The target was a CBM-cenC domain-containing protein from Agarivorans.

Target sequence: MTLLKSLALAAGLFTVATGVTAASLDISLDSGNRWDQVNAGDDGWGDGAGAFSFNGETATVTVNDKASNPWHIQLKRPRVKLEKGQTYNITAEVSATEKSPLTIIVQKDSGDYATYYAEDLSVSPNAQTFDLTFKAPKSDSKAAFAFFVGGGKPGVTYSFKNIRLKSAN

Starting minibinder sequence: QSFFSPEEQAKAVVERLNDYFGGSYTPELAEILEKGIIHAVNNGEDIEEIEEKLKKHPQMQQDLVRAYEKSQQ

Predicted structure:
Amino acid sequence: MTLLKSLALAAGLFTVATGVTAASLDISLDSGNRWDQVNAGDDGWGDGAGAFSFNGETATVTVNDKASNPWHIQLKRPRVKLEKGQTYNITAEVSATEKSPLTIIVQKDSGDYATYYAEDLSVSPNAQTFDLTFKAPKSDSKAAFAFFVGGGKPGVTYSFKNIRLKSAN
Amino acid sequence: QSFFSPEEQAKAVVERLNDYFGGSYTPELAEILEKGIIHAVNNGEDIEEIEEKLKKHPQMQQDLVRAYEKSQQ
Repeated sequence: MTLLKSLALAAGLFTVATGVTAASLDISLDSGNRWDQVNAGDDGWGDGAGAFSFNGETATVTVNDKASNPWHIQLKRPRVKLEKGQTYNITAEVSATEKSPLTIIVQKDSGDYATYYAEDLSVSPNAQTFDLTFKAPKSDSKAAFAFFVGGGKPGVTYSFKNIRLKSAN
Repeated sequence: QSFFSPEEQAKAVVERLNDYFGGSYTPELAEILEKGIIHAVNNGEDIEEIEEKLKKHPQMQQDLVRAYEKSQQ
């Protein structure tokens, strides 16, 4: 047993511990419910357009119009509540019809869109399972969890299975 | 002779946007947005169109910031 002794810090740590996190955060794809389909071109503020399809715990995004920036086409889950210092786990199985860039990101969903966590990845026709862990650098009651696919060429289809973002205890 | 109109216009745009959004901009956000707008205007974009798009689509802020940052590399 390598635990530190309980000292006078128990009151401060007790306060954190008794603040049982409502951050039993457990977000899934759920047929796209509560997920946004971001298309900067169709939305009138940029370029790029994708076609989205949802079925249970699977989704596809086909790049229809070329995007100048990766974030111009997104599979996005807004209104994610993060607690500073809490560890979170992201899992997802992802493929694309040809080798294509993908960004997995958790960010501020307003203002400067500051990044809390991001991975720039490459996906291929062979599905890959990603299992990523991060500690939230800030509390944010309405962060976004997103997949940027605007780096894909027109005609590429990204496939997502079993997307999940949860508290990692 | 000094050619400073885009900088003054960009500052005014950012001040109006901040007011439009209830004073929500931090000084850091205001500064980087100002630089992003100046960069866009110097590349021929219409500053009035930028202002109108930012009111409707605040997510466009990311484009302006990232384009400026890229230009500084």

All structures and effects described here came from computation, and none was measured in an experiment.

## Round 1: Q61Y/Q62V

Q61Y/Q62V changed neighbouring residues in binder helix 4. Q61 had hydrogen-bonded to the backbone of target G111, and Q62 had rested against target W71 and Y113.

Predicted affinity was lower, so the starting design remained the parent, the design on which the next mutations were made. The variant could not be placed reliably on the target, and the effects of the two mutations could not be separated.

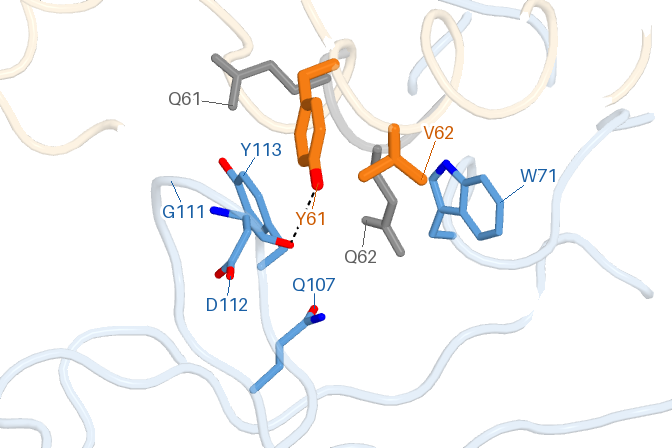
Q61Y/Q62V near target W71, G111, D112 and Y113, with old side chains in gray, new ones in orange and target residues in blue. These views use one predicted model apiece and draw its polar contacts as dashes; some don't hold up in repeat predictions, and the text doesn't count them.

## Round 2: K53E/M60Y

Before K53E/M60Y, K53 in binder helix 3 only grazed target G44, while M60 in helix 4 lay against target W45.

Computed binding went down, and the parent was kept. No dependable structure emerged. A glutamate may have been unwelcome near target D43, or a rigid tyrosine may have fitted W45 less well than flexible methionine.

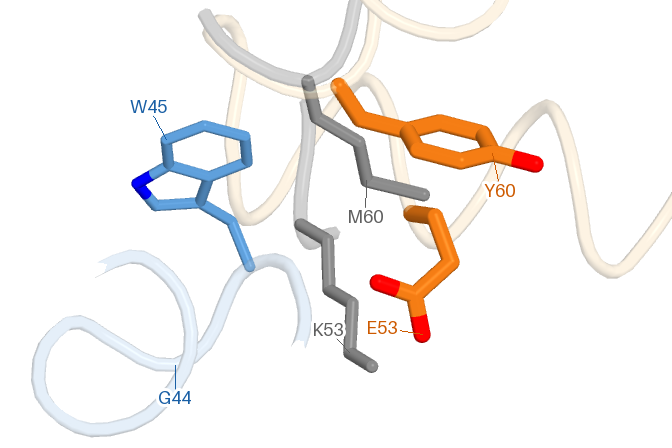
K53E/M60Y with target G44 and W45.

## Round 3: S24V

S24V replaced a binder loop serine that had no consistent contact with the target.

Predicted affinity was higher, and this variant became the parent. The valine made no lasting contact either, although binder R66 now leaned on target Y113. A branched side chain may have restricted the loop and helped indirectly, but the local contacts did not explain the gain.

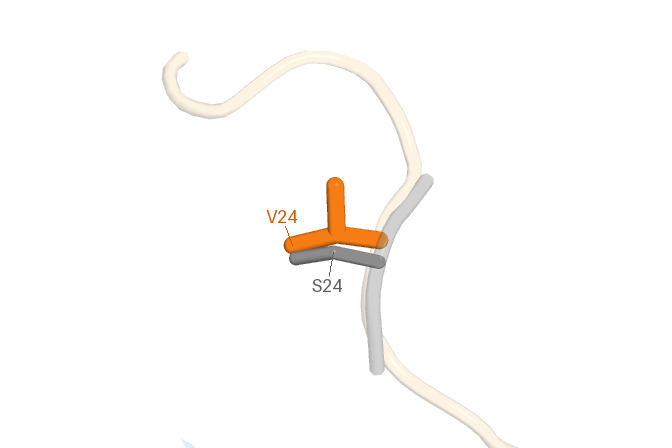
S24V, with no target residue close enough to be drawn.

## Round 4: Q61F/D63L

Q61F/D63L put hydrophobic side chains at two polar positions of helix 4. Binder Q61 had bonded to the backbone of target G111, and D63 had both touched and hydrogen-bonded to target W71 and H72.

Computed binding fell sharply, and the pair was dropped. The binding geometry was uncertain, but neither new side chain could supply the old hydrogen bonds, a plausible reason for the loss.

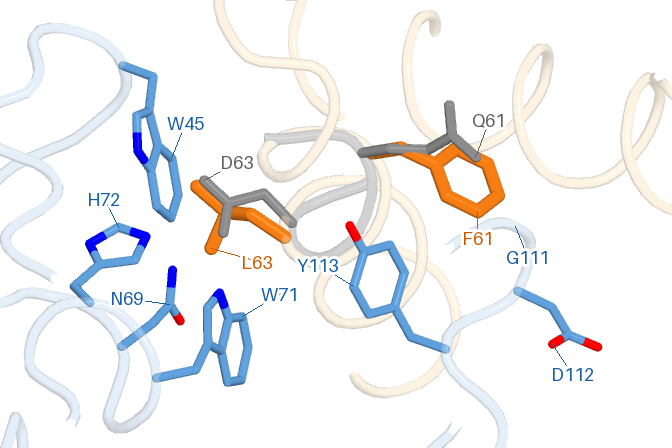
Q61F/D63L laid onto the parent's pose, near target W71, H72, G111 and D112.

## Round 5: Q62V

Q62V was next made alone, shortening the binder side chain that lay against target W71 and Y113.

The variant had lower predicted affinity and was not kept. V62 still reached both rings, and binder Q59 gained packing and, through its backbone, a hydrogen bond with target Y113. However, binder R66 lost its packing and hydrogen bond with Y113, and binder V65 left target D112. Those losses may have outweighed the gains.

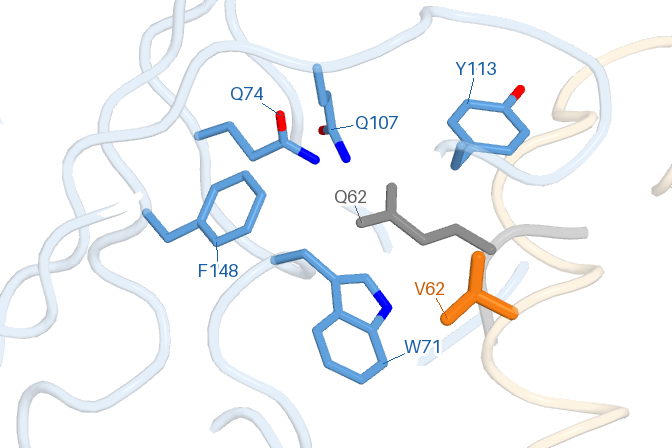
Q62V among target W71, Y113 and F148.

## Round 6: L29Q/Q61H/D63Y

In L29Q/Q61H/D63Y, the leucine removed from binder helix 2 had covered target G111 and D112. Binder Q61 had hydrogen-bonded to the G111 backbone, and D63 to target W71 and H72.

Predicted affinity was far lower, leaving the parent in place, and the modelled complex was too uncertain to read. As in round 4, a large loss accompanied replacement of D63. This suggested that its hydrogen bonds mattered, though it was never mutated alone.

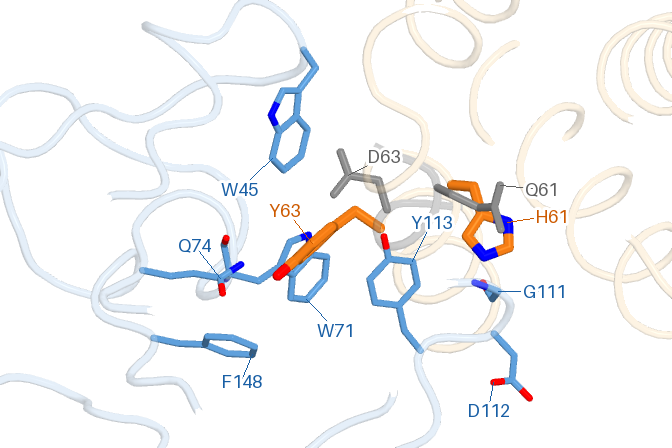
Q61H/D63Y laid onto the parent's pose, with target W45, W71, G111 and Y113.

## Round 7: H57N/Q62M

H57N/Q62M altered a binder loop histidine that had rested on target W45 and hydrogen-bonded to the backbone of target D43, along with the glutamine beside target W71 and Y113.

Computed binding dropped a long way, and neither mutation was retained. N57 touched and hydrogen-bonded to W45 but lost the bond to D43, while M62 kept only W71. Binder V24, Q59 and D63 gained contacts with target G111, Y113 and N69, respectively, but binder V65 parted from D112 and R66 from Y113. The new contacts apparently could not replace the old ones.

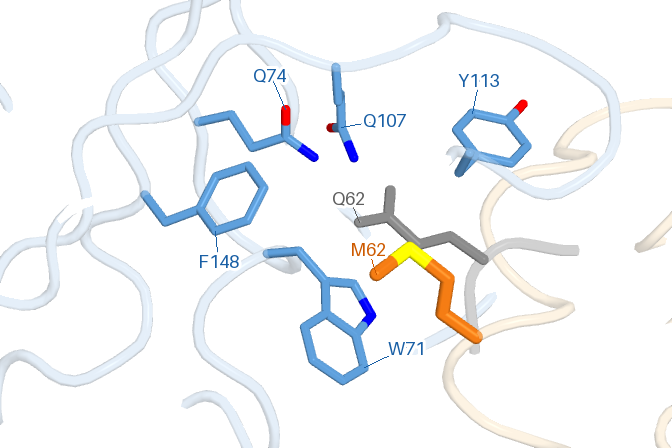
Q62M with target W71, Y113 and F148.

## Round 8: Q59S/Q62M

Q59S/Q62M replaced two glutamines of binder helix 4. Q59 had touched target W45, and Q62 target W71 and Y113.

Predicted affinity was lower, so the parent stood. S59 still met W45, and M62 reached target F148 as well as W71 and Y113. The contacts offered no clear cause, and wider packing did not by itself mean better computed binding.

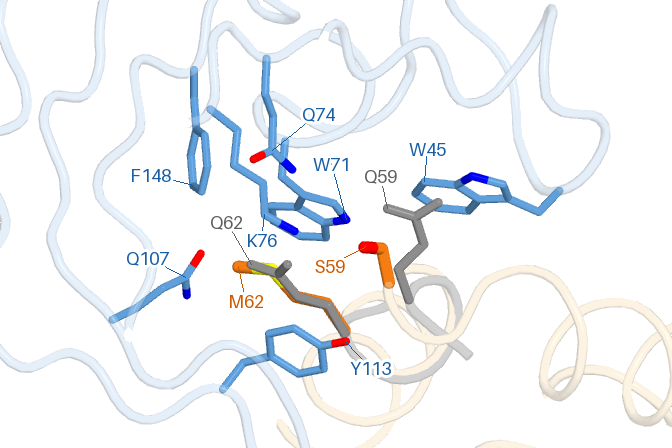
Q59S/Q62M near target W45, W71, Y113 and F148.

## Round 9: K53R

K53R exchanged one positive side chain for another where the binder only brushed target G44 and W45.

Computed binding was essentially unchanged, and the parent kept its lysine. The arginine just skimmed G44, consistent with a conservative change at the edge of the interface.

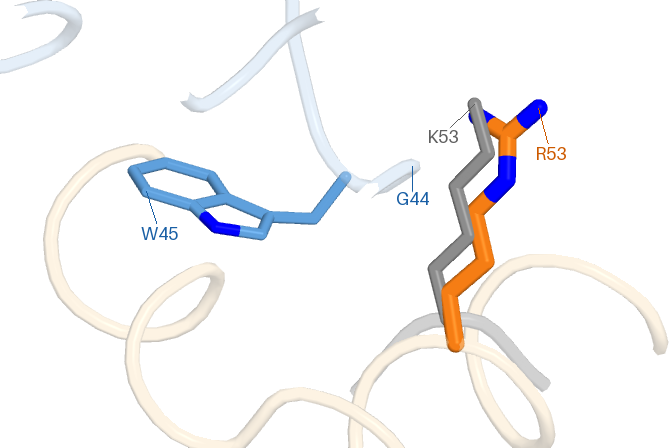
K53R beside target G44 and W45.

## Round 10: E45Q/Q61Y/Q62V

E45Q/Q61Y/Q62V combined the pair from round 1 with a change at binder E45, a loop residue without regular target contact. Binder Q61 had bonded to the backbone of target G111, and Q62 had lain against target W71 and Y113.

Predicted affinity was much higher, and all three mutations passed into the new parent. The binder shifted, with Y61 lying on target G111 and D112 and V62 on W71 and Y113. Binder Y25 reached G111, K53 hydrogen-bonded to the backbone of target G44, and the Q59 backbone bonded to Y113. In exchange, binder Q59 left target W45, V65 left D112, and R66 lost its bond to the Y113 backbone.

Q61Y/Q62V had lowered computed binding in round 1, where S24V and E45Q were absent, so context evidently mattered. Removing a negative charge may have eased the approach to a site containing target D43 and D112, but no single mutation could be credited.

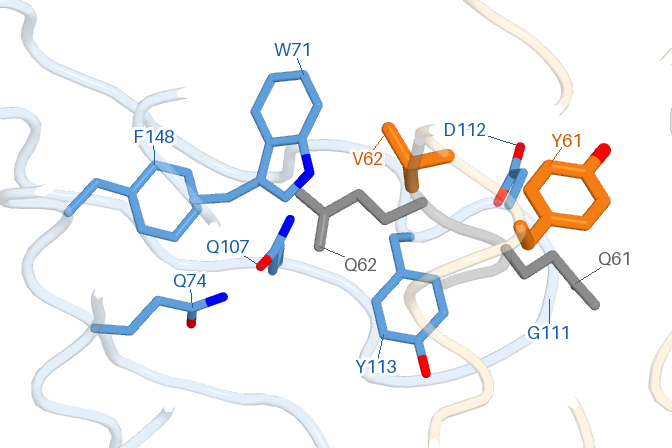
Q61Y/Q62V with target W71, G111, D112 and Y113.

## Round 11: L29F

L29F enlarged the binder leucine that sat against target G111 and D112.

Computed binding went down steeply, and the mutation was discarded. No trustworthy placement was found. The phenyl ring was perhaps too bulky beside a target loop already contacted by binder Y25 and Y61.

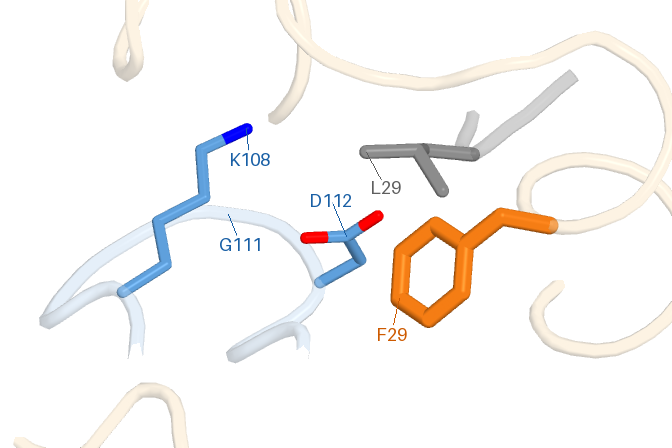
L29F near target K108, G111 and D112.

## Round 12: Y25L/Y61H

Y25L/Y61H replaced two binder tyrosines. Y25 had touched target G111, and Y61 both G111 and D112.

With predicted affinity far lower, the parent was retained. The new contacts could not be established. The smaller side chains may have covered the exposed backbone around the glycine less well, though either mutation could have dominated.

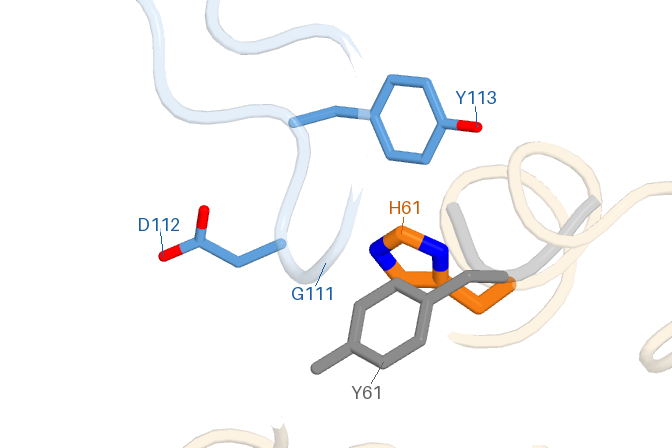
Y61H beside target G111, D112 and Y113.

## Round 13: H57N

H57N was now tested alone. The binder histidine had nestled against target D43 and W45 and hydrogen-bonded to the D43 backbone.

This single change sent computed binding far down, so H57 stayed. The variant had no well-defined position on the target. Asparagine probably lacked the reach and ring surface to bond to D43 while lying on W45, which would also fit round 7.

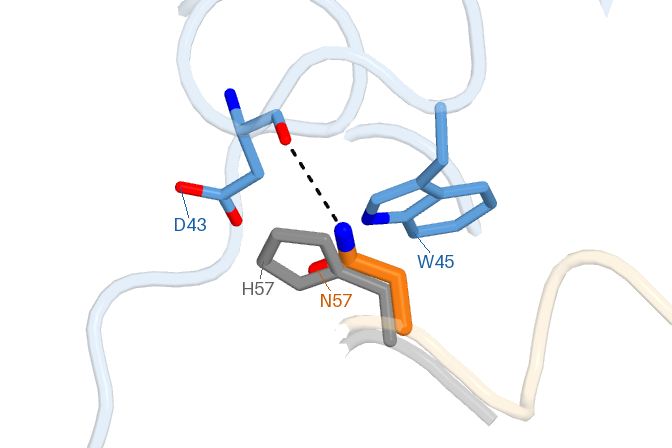
H57N with target D43 and W45.

## Round 14: H57E/V62L

H57E/V62L changed the same histidine at target D43 and W45, together with the binder valine against target W71 and Y113.

Predicted affinity was much lower, and the variant, which gave no reliable complex, was set aside. Losing the histidine may have been enough. Repulsion from D43 or crowding by the longer leucine could have added to the cost.

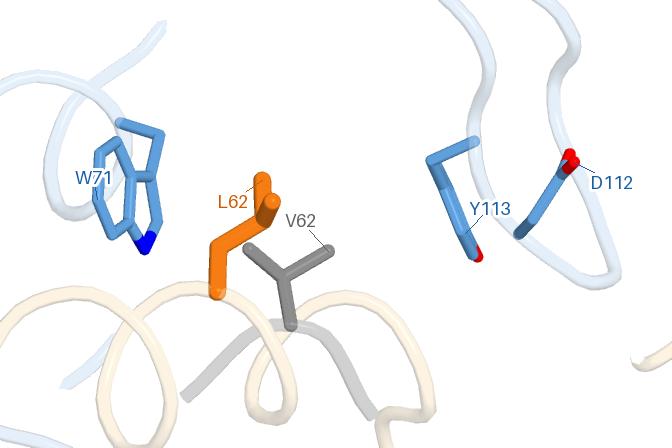
V62L near target W71, D112 and Y113.

## Round 15: L29N/R66V

L29N/R66V replaced the binder leucine on target G111 and D112 and the helix 4 arginine on target W71.

Computed binding went up, making this the parent. N29 touched D112 but no longer G111, and V66 maintained the contact with W71. A small polar residue may have suited the aspartate, or valine may have met the tryptophan with less flexibility to lose than arginine. Neither was tested alone.

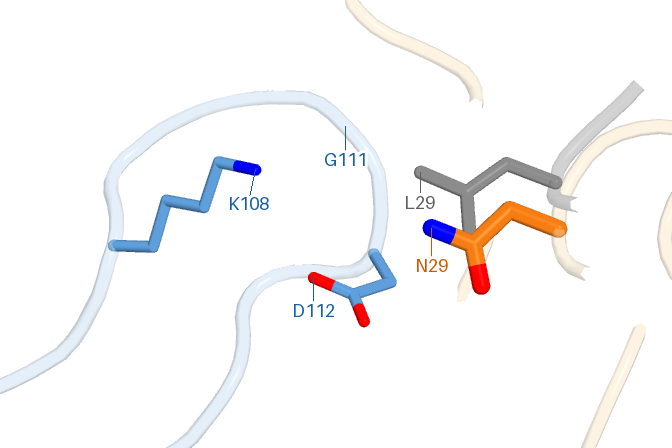
L29N with target K108, G111 and D112.

## Round 16: K53W/V66F

K53W/V66F introduced aromatic rings where binder K53 had leaned on target W45 and V66 on target W71.

Predicted affinity fell heavily, and the parent was unchanged. W53 lost W45 and scarcely reached target G44, while F66 touched target N69 and W71. Binder N29 gained a hydrogen bond to target D112, but binder Q59 lost one to target Q107. The added bulk may have disturbed the seating of helix 4.

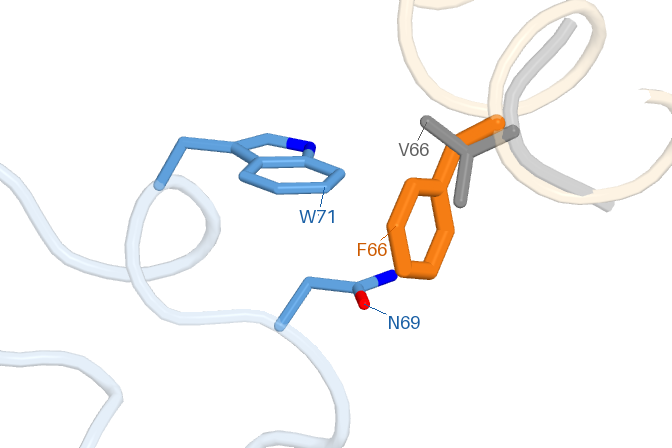
V66F beside target N69 and W71.

## The final design and what the predictions favored

The best design came from round 15. It carried S24V/L29N/E45Q/Q61Y/Q62V/R66V, had a confidently modelled interface, and was far higher in predicted affinity than the start.

Final sequence: QSFFSPEEQAKAVVERLNDYFGGVYTPENAEILEKGIIHAVNNGQDIEEIEEKLKKHPQMYVDLVVAYEKSQQ

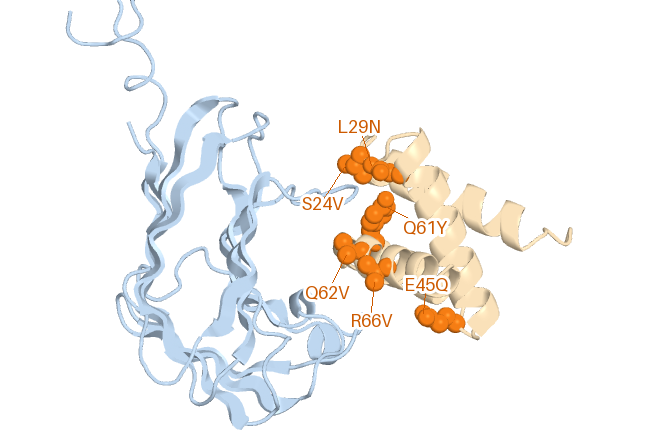
The whole final complex, with the target in pale blue, the binder in pale orange and side chains that differ from the start as orange spheres.

Binder helix 4 carried most of the interface, against a largely aromatic surface. The predictions favored a design with M60 on target W45, compact V62 on target W71 and Y113, and V66 on W71. Polar side chains complemented this packing: binder D63 hydrogen-bonded to target W71 and H72, and binder Q59 to target Q74 and Q107. Just before the helix, histidine was strongly preferred at binder position 57, where it joined target D43 and W45.

At the target's G111 and D112 loop, the favored combination was binder V24, tyrosines at 25 and 61, and a modestly sized residue such as asparagine at 29. The Y61 and V62 pair was favored only alongside binder V24 and Q45, so these are best treated as a set.

The predictions argued against replacing binder H57 or putting phenylalanine at 29. With less certainty, because the mutations came in combinations, they also disfavored losing D63, placing methionine or leucine at 62, and adding large aromatic side chains at 53, 60 and 66.